The binder covered the edges of two β-strands, and the partly hydrophobic surface between them, on a halobacterial output domain-containing protein from Halalkalicoccus. All structures and effects on binding described here were predicted by computer, and none was measured experimentally.

Target sequence: MDEHSRTVDIADWEAIVSELDRFCVDGMTHVESDMAHCTIGDATIEIHADGRVAGSMPLHEFDGVIETLEFDHVGGTISAESEEITYTFRRPGETIT

Starting sequence of the 63-residue minibinder: RRRPVKLRFPVDADVIFNGGKIEFYEENSPHSLEFKDPKLIEEIVERRKGDWIYKTIYYRAKN

Predicted complex (target, then binder):
């Protein structure tokens, strides 16, 4: 019923790839042995098996190191998190109220 | 450990810095970066190239 989000440790690469593909609904998912990315329109989020995450939007870019990711498939967000930081990537076209 | 976070945004971007949180507003699709303890920030290097700001924030990571 309410399984619209999942938190995944970066070490669980198979789960990362599965959740990213599920998150990337009308976009395009590309997977390599140590990197996966989702492109939706002009937005890209790139997840590396070593913990590096890069987000790119027309108006900003982010690059940092994280330990876990939370995929919220209904809300359209990926929250990449470590003990020190949280980066939240939002799928283009999602409405924020 | 000393780790970087790298950001790029336009010089006139709608970027809000509030209490260790940075929000990037793009067509009702805000993205954010938050430092859970801003005291861990060791250095901020900022450089402008044309219409873009390149900011690197170095912070102390526990591992």
């Amino acid at each position: 019923m309410d399984e619209h989000s999942r938190t995944v440790d970066i070490a669980d690469w198979e789960a990362i790839v599965s959740e990213l593909d599920r998150f990337c609904v009308d976009g395009m998912t590309h997977v390599e042995s140590d990197m996966a990315h989702c492109t939706i329109g002009d937005a890209t989020i790139e997840i590396h098996a070593d913990g590096r995450v890069a987000g790119s939007m027309p108006l900003h870019e982010f690059d940092g190191v994280i330990e876990t990711l939370e995929f919220d498939h209904v809300g359209g967000t990926i929250s990449a998190e470590s003990e020190e930081i949280t980066y939240t990537f939002r799928r283009p076209g999602e409405t924020i109220t | 450990r000393r780790r970087p976070v790298k950001l790029r945004f336009p010089v006139d971007a709608d970027v809000i810095f509030n209490g260790g949180k940075i929000e990037f507003y793009e067509e009702n699709s805000p993205h954010s970066l938050e430092f859970k303890d801003p005291k861990l920030i060791e250095e901020i290097v900022e450089r402008r190239k044309g219409d873009w700001i390149y900011k690197t924030i170095y912070y102390r990571a526990k591992n």

The binder's first strand paired with the target backbone at Glu61 and Asp63, and its third strand paired at Thr86 and Thr88. Its second strand faced target Met57, Leu59 and His60. Each variant was made from, and compared with, the best binder up to that point, called the template.

Changing phenylalanine 24 to glutamine and lysine 62 to tyrosine was predicted to impair binding. In the second strand, Gln24 stayed against target His60 and added a hydrogen bond to it, while Tyr62, near the binder's C-terminus, lay against target Glu83 and Glu84. However, binder Glu26 lost its hydrogen bonds to the target backbone at Leu59 and His60, as did binder His31 at target Arg90. These losses may have outweighed the gains.

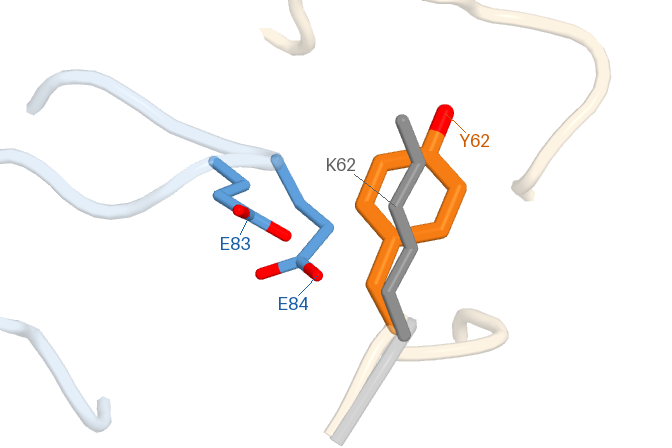
Lysine 62 to tyrosine is shown with the old side chain in gray, the new one in orange, and target Glu83 and Glu84 in blue. Throughout, dashed lines are the polar contacts of just the one model drawn; the discussion ignores those that don't recur across predictions.

The change of serine 32 to threonine was predicted to improve binding, and this variant became the template. The third-strand residue kept its backbone pairing with target Thr88. Elsewhere, binder Leu33 reached target Tyr87, and binder Lys62 formed a salt bridge with target Glu83. Threonine is β-branched and favors extended conformations, so it may have steadied the paired strand.

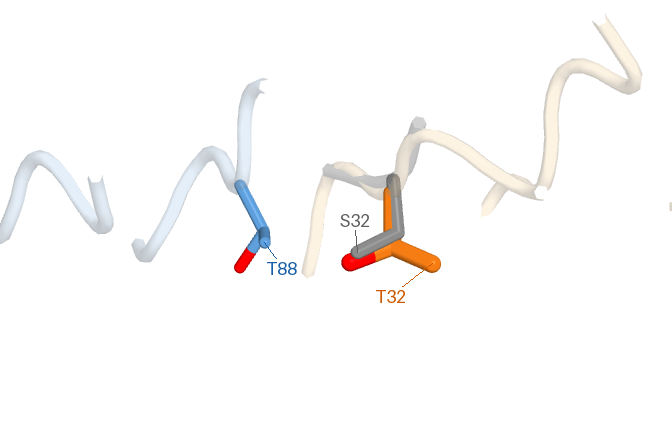
Serine 32 to threonine is shown beside target Thr88.

A variant combining glutamate 26 to alanine, threonine 32 to valine and lysine 36 to proline was predicted to diminish binding. Ala26 gave up the glutamate's contacts with target Met57, Leu59 and His60, whereas Val32 preserved the strand pairing. In the loop after the third strand, Lys36 had formed a salt bridge with target Glu81 and hydrogen bonds to the target backbone at Ser82 and Glu84. Proline, which has neither a charge nor an amide hydrogen, kept none of these bonds. Either set of losses could have been responsible.

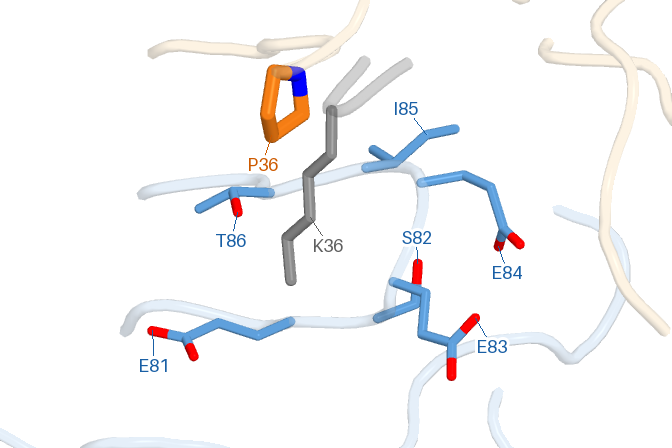
Lysine 36 to proline is shown with the target segment from Glu81 to Thr86.

Together, arginine 8 to histidine, phenylalanine 24 to tyrosine and glutamate 27 to glutamine were predicted to impair binding. In the first strand, His8 still paired with target Glu61, but a hydrogen bond replaced the salt bridge, as expected of a mostly neutral side chain. Tyr24 remained against target His60, and loop residue Gln27 lost a marginal contact with target Pro92 and Gly93. Binder Glu26 also lost its bond to the backbone of target His60. The weakened charge pairing was one plausible cause.

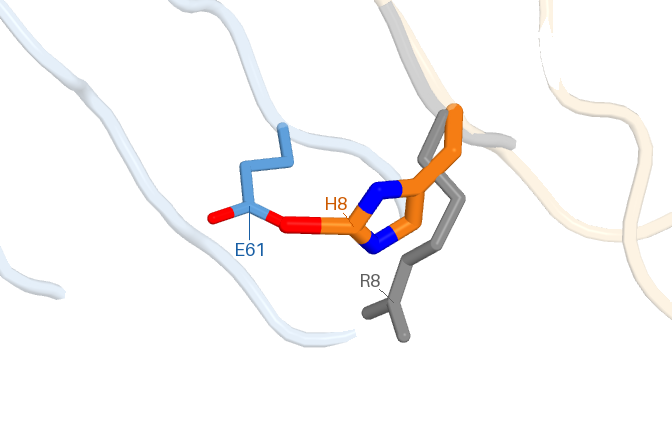
Arginine 8 to histidine is shown opposite target Glu61.

Binding was predicted to diminish with arginine 3 to histidine, glutamate 26 to arginine and glutamate 27 to aspartate. His3 no longer rested on target Val65, and Asp27 made no lasting contact. Arg26 found a salt bridge with target Asp42 but lost the hydrogen bonds to target Leu59 and His60, while binder Lys62 lost its bonds to target Glu83 and Glu84. A carboxylate can accept hydrogen bonds from backbone amides and arginine cannot, which may explain part of the result.

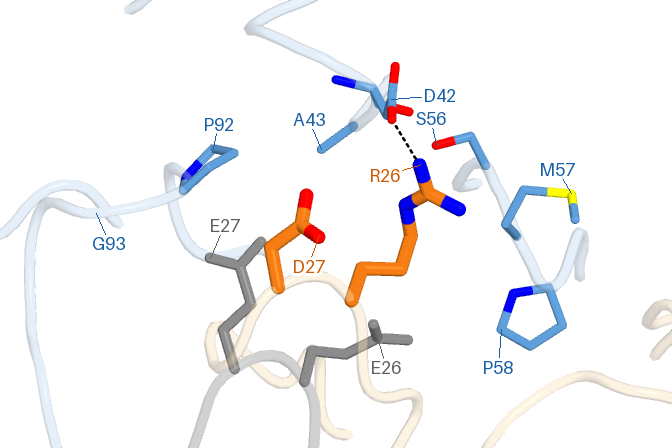
Glutamate 26 to arginine and glutamate 27 to aspartate are shown with target residues including Asp42, Met57, Pro92 and Gly93.

Changing leucine 7 to tyrosine, glutamate 34 to histidine and lysine 36 to arginine was predicted to impair binding. Tyr7 touched target His60 as well as Phe62, and His34 maintained the pairing with target Thr86. Arg36 kept the lysine's hydrogen bonds but, despite its equal charge, lost the salt bridge to target Glu81 and the close fit against the adjoining loop. That loss may have contributed, as may the loss of the bond from binder Glu26 to the backbone of target His60.

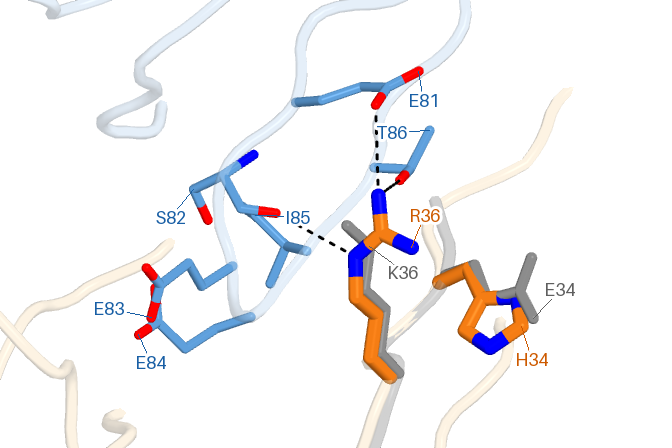
Lysine 36 to arginine and glutamate 34 to histidine are shown along target Glu81 to Thr86.

The combination of tyrosine 25 to phenylalanine, glutamate 26 to glutamine and phenylalanine 35 to arginine was predicted to diminish binding severely. The binder could not be placed reliably, so its new contacts were unknown. In the template, Tyr25 had only grazed target Leu59, Glu26 had bonded to target Leu59 and His60, and Phe35 had covered target Ile85. Putting a charge at that hydrophobic contact while removing the carboxylate may have disturbed both sides of the site.

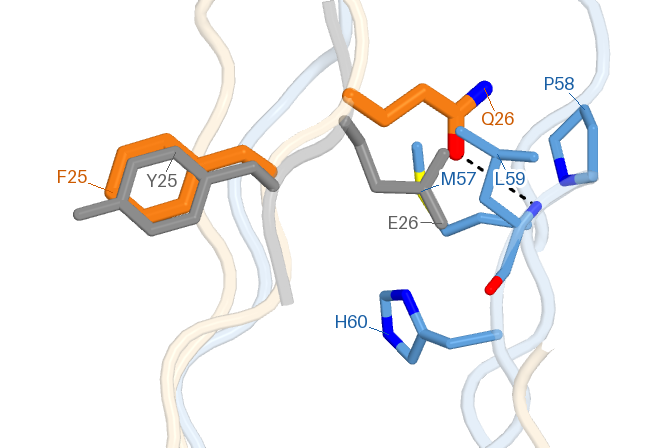
Glutamate 26 to glutamine and tyrosine 25 to phenylalanine are shown with target Met57, Pro58, Leu59 and His60.

Together, arginine 8 to lysine, histidine 31 to asparagine and leucine 33 to phenylalanine were predicted to boost binding, and all three entered the template. Lys8 preserved the salt bridge and pairing with target Glu61. In the third strand, Asn31 gave up contact with target Phe89 but bonded to the backbone of target Arg90. Phe33 lost target Tyr87 and stayed against Phe62 and Ile85, where its larger ring may have filled the space between the target strands better. No change could be credited individually.

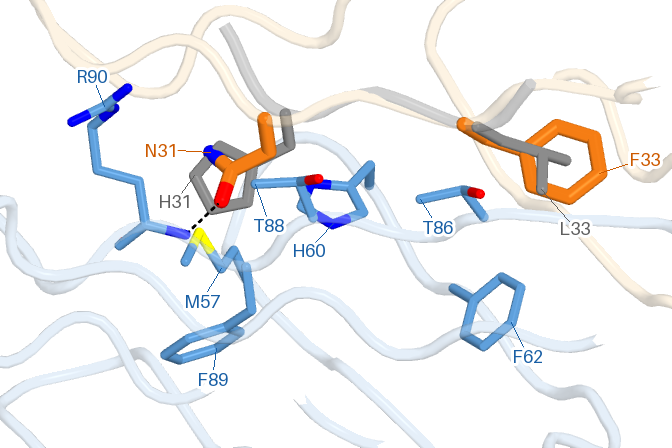
Histidine 31 to asparagine and leucine 33 to phenylalanine are shown with target residues including Met57, His60, Phe62 and Arg90.

A variant carrying proline 30 to phenylalanine, phenylalanine 33 to leucine and tyrosine 59 to proline was predicted to impair binding greatly. Phe30 retained a backbone hydrogen bond to target Arg90, and Leu33 resumed its earlier contacts. In the fifth strand, Tyr59 had lain against target Glu84 and Ile85, but proline reached only Glu84, and nearby binder Lys62 lost its bond to that residue. Proline fits poorly within strands and may have distorted this part of the binder.

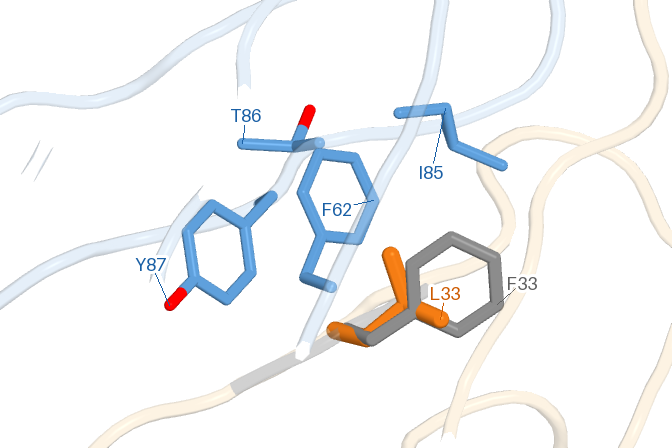
Phenylalanine 33 to leucine is shown with target Phe62, Ile85, Thr86 and Tyr87.

On its own, phenylalanine 24 to alanine was predicted to diminish binding. Ala24 still touched target His60, although binder Glu26 and Asn31 fitted less closely against target His60 and Arg90, respectively. Binder Thr32 gained a hydrogen bond to target Thr88. A methyl group offers much less surface than a phenyl ring and probably covered the histidine less well.

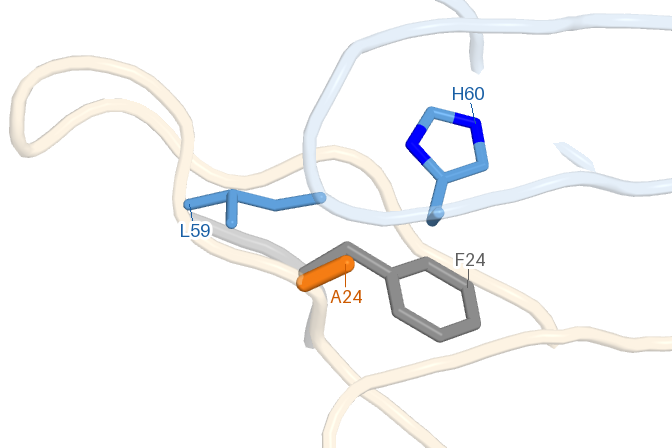
Phenylalanine 24 to alanine is shown beside target Leu59 and His60.

Pairing valine 5 to leucine with phenylalanine 24 to tyrosine was predicted to impair binding sharply. First-strand Leu5 still met target Phe62 and Tyr24 still met target His60, while binder Tyr59 lost contact with target Ile85. These modest differences did not explain so large an effect.

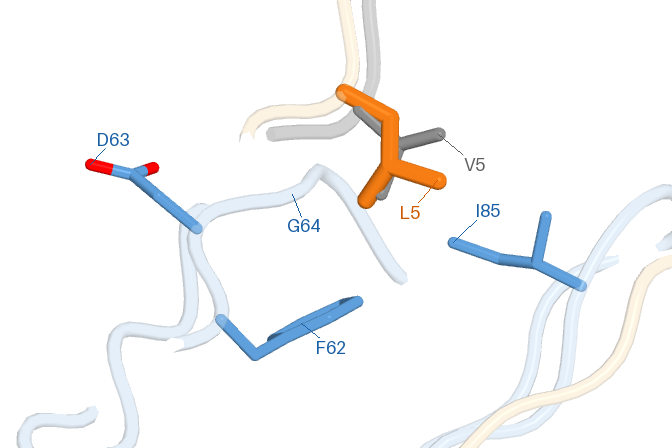
Valine 5 to leucine is shown with target Phe62, Asp63, Gly64 and Ile85.

Binding was predicted to diminish on changing leucine 7 to serine. The leucine had extended from the first strand onto target Phe62, whereas serine scarcely reached it. A short, polar side chain probably left the aromatic ring less buried.

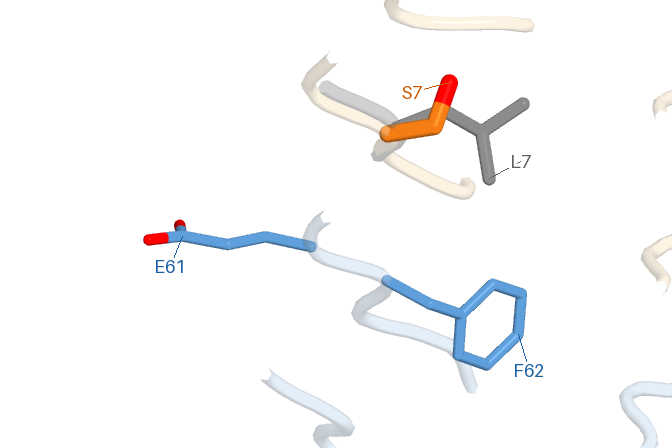
Leucine 7 to serine is shown with target Glu61 and Phe62.

Changing lysine 6 to arginine and proline 30 to lysine was predicted to improve binding, and both changes were carried forward. Arg6 kept the pairing with target Asp63, while Lys30 lost the backbone hydrogen bond to target Arg90. The gains lay next door: binder Asn28 paired with the backbone of target Gly93, and binder Ser29 touched target Met57 and bonded to the backbone of Arg90. Binder Glu26 and Asn31 lost some close contact, as they had in the Ala24 variant. Removing the proline may have let the start of the third strand settle against the target, although that change was not tested alone.

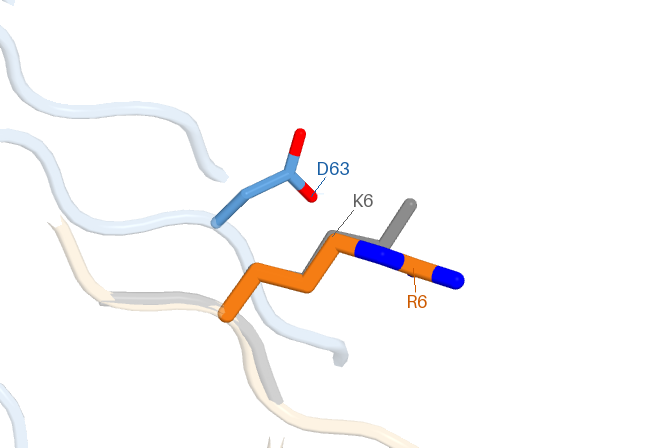
Lysine 6 to arginine is shown opposite target Asp63.

In combination, arginine 3 to isoleucine, valine 5 to asparagine and lysine 62 to asparagine were predicted to diminish binding greatly. No dependable arrangement of the complex emerged. The original residues had contacted target Val65, Phe62 and the Glu83–Glu84 loop, respectively. A polar amide beside target Phe62 and the removal of a positive charge near the acidic loop were both plausible causes.

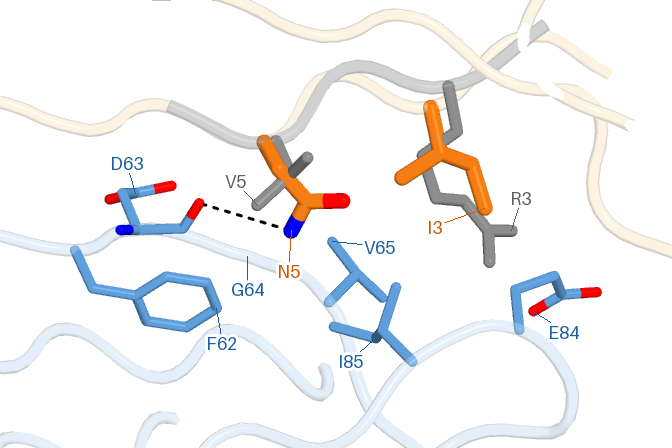
Valine 5 to asparagine and arginine 3 to isoleucine are shown with target Phe62 to Val65, Glu84 and Ile85.

The change of proline 4 to arginine was predicted to impair binding. This first-strand proline had made no persistent contact, and arginine only brushed target Asp63 and Gly64. Binder Arg3 and Arg6 gained salt bridges to target Glu67 and Asp63, respectively, while binder Ser29 lost contact with target Met57. The contacts gave no clear explanation, though proline may have helped to shape the strand.

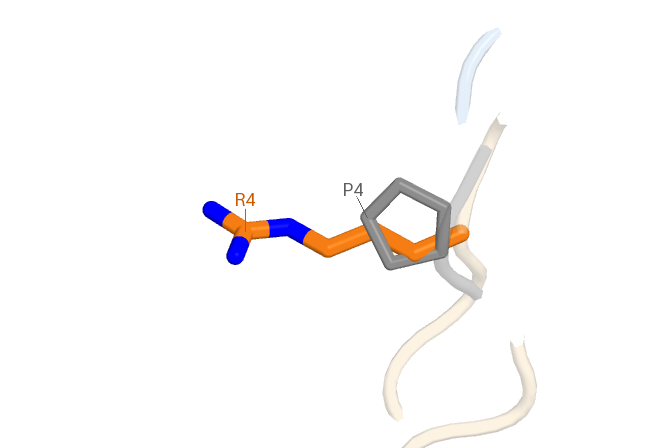
Proline 4 to arginine is shown with no target residue near enough to be drawn.

Changing glutamate 34 to leucine was predicted to diminish binding. The backbone pairing with target Thr86 persisted, binder Glu26 regained close contact with target His60, and binder Asn63 bonded to target Glu67. Nothing in these contacts accounted for the decline.

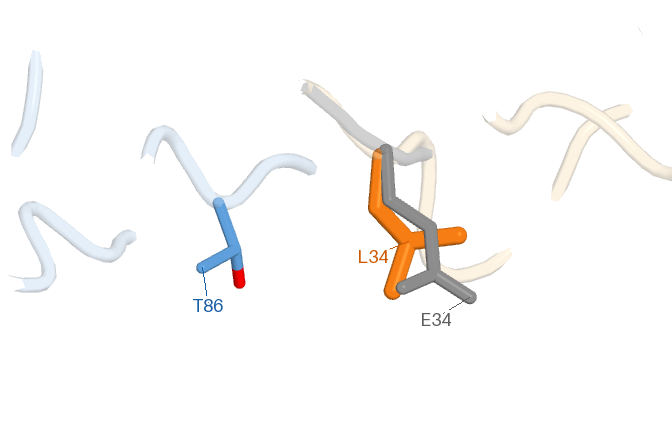
Glutamate 34 to leucine is shown beside target Thr86.

The best design overall carried lysine 6 to arginine, arginine 8 to lysine, proline 30 to lysine, histidine 31 to asparagine, serine 32 to threonine and leucine 33 to phenylalanine. Together, these changes were predicted to improve binding greatly over the starting design, and the interface was modelled with confidence.

Final sequence: RRRPVRLKFPVDADVIFNGGKIEFYEENSKNTFEFKDPKLIEEIVERRKGDWIYKTIYYRAKN

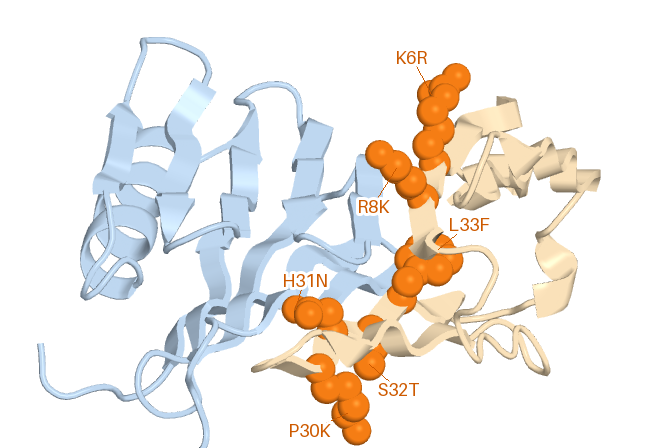
The final complex is shown with the target in pale blue, the binder in pale orange, and side chains that differ from the start as orange spheres.

The predictions favored a binder that paired with both target strand edges, through binder positions 6 and 8 on one side and 32 and 34 on the other, with threonine preferred to serine at 32. Between the edges, they favored hydrophobic side chains over target Phe62 and Ile85, supplied by binder Val5, Leu7, Phe33, Phe35 and Tyr59, and a phenyl ring at binder position 24 against target His60. The best design also kept a carboxylate at 26 for hydrogen bonds to target Leu59 and His60, and used small polar side chains at 29 and 31 to reach the backbone of target Arg90. Its lysines at 8, 36 and 62 met target Glu61, Glu81 and Glu83, respectively.

In single changes, the predictions disfavored small side chains at binder positions 7 and 24, arginine in place of Pro4, and leucine in place of Glu34. Less certainly, because the evidence came from combined changes, they disfavored replacing binder Val5 or Glu26, adding polar groups at 24 or a charge at 35, placing proline at 36 or 59, and giving up the salt bridges to the target's glutamates.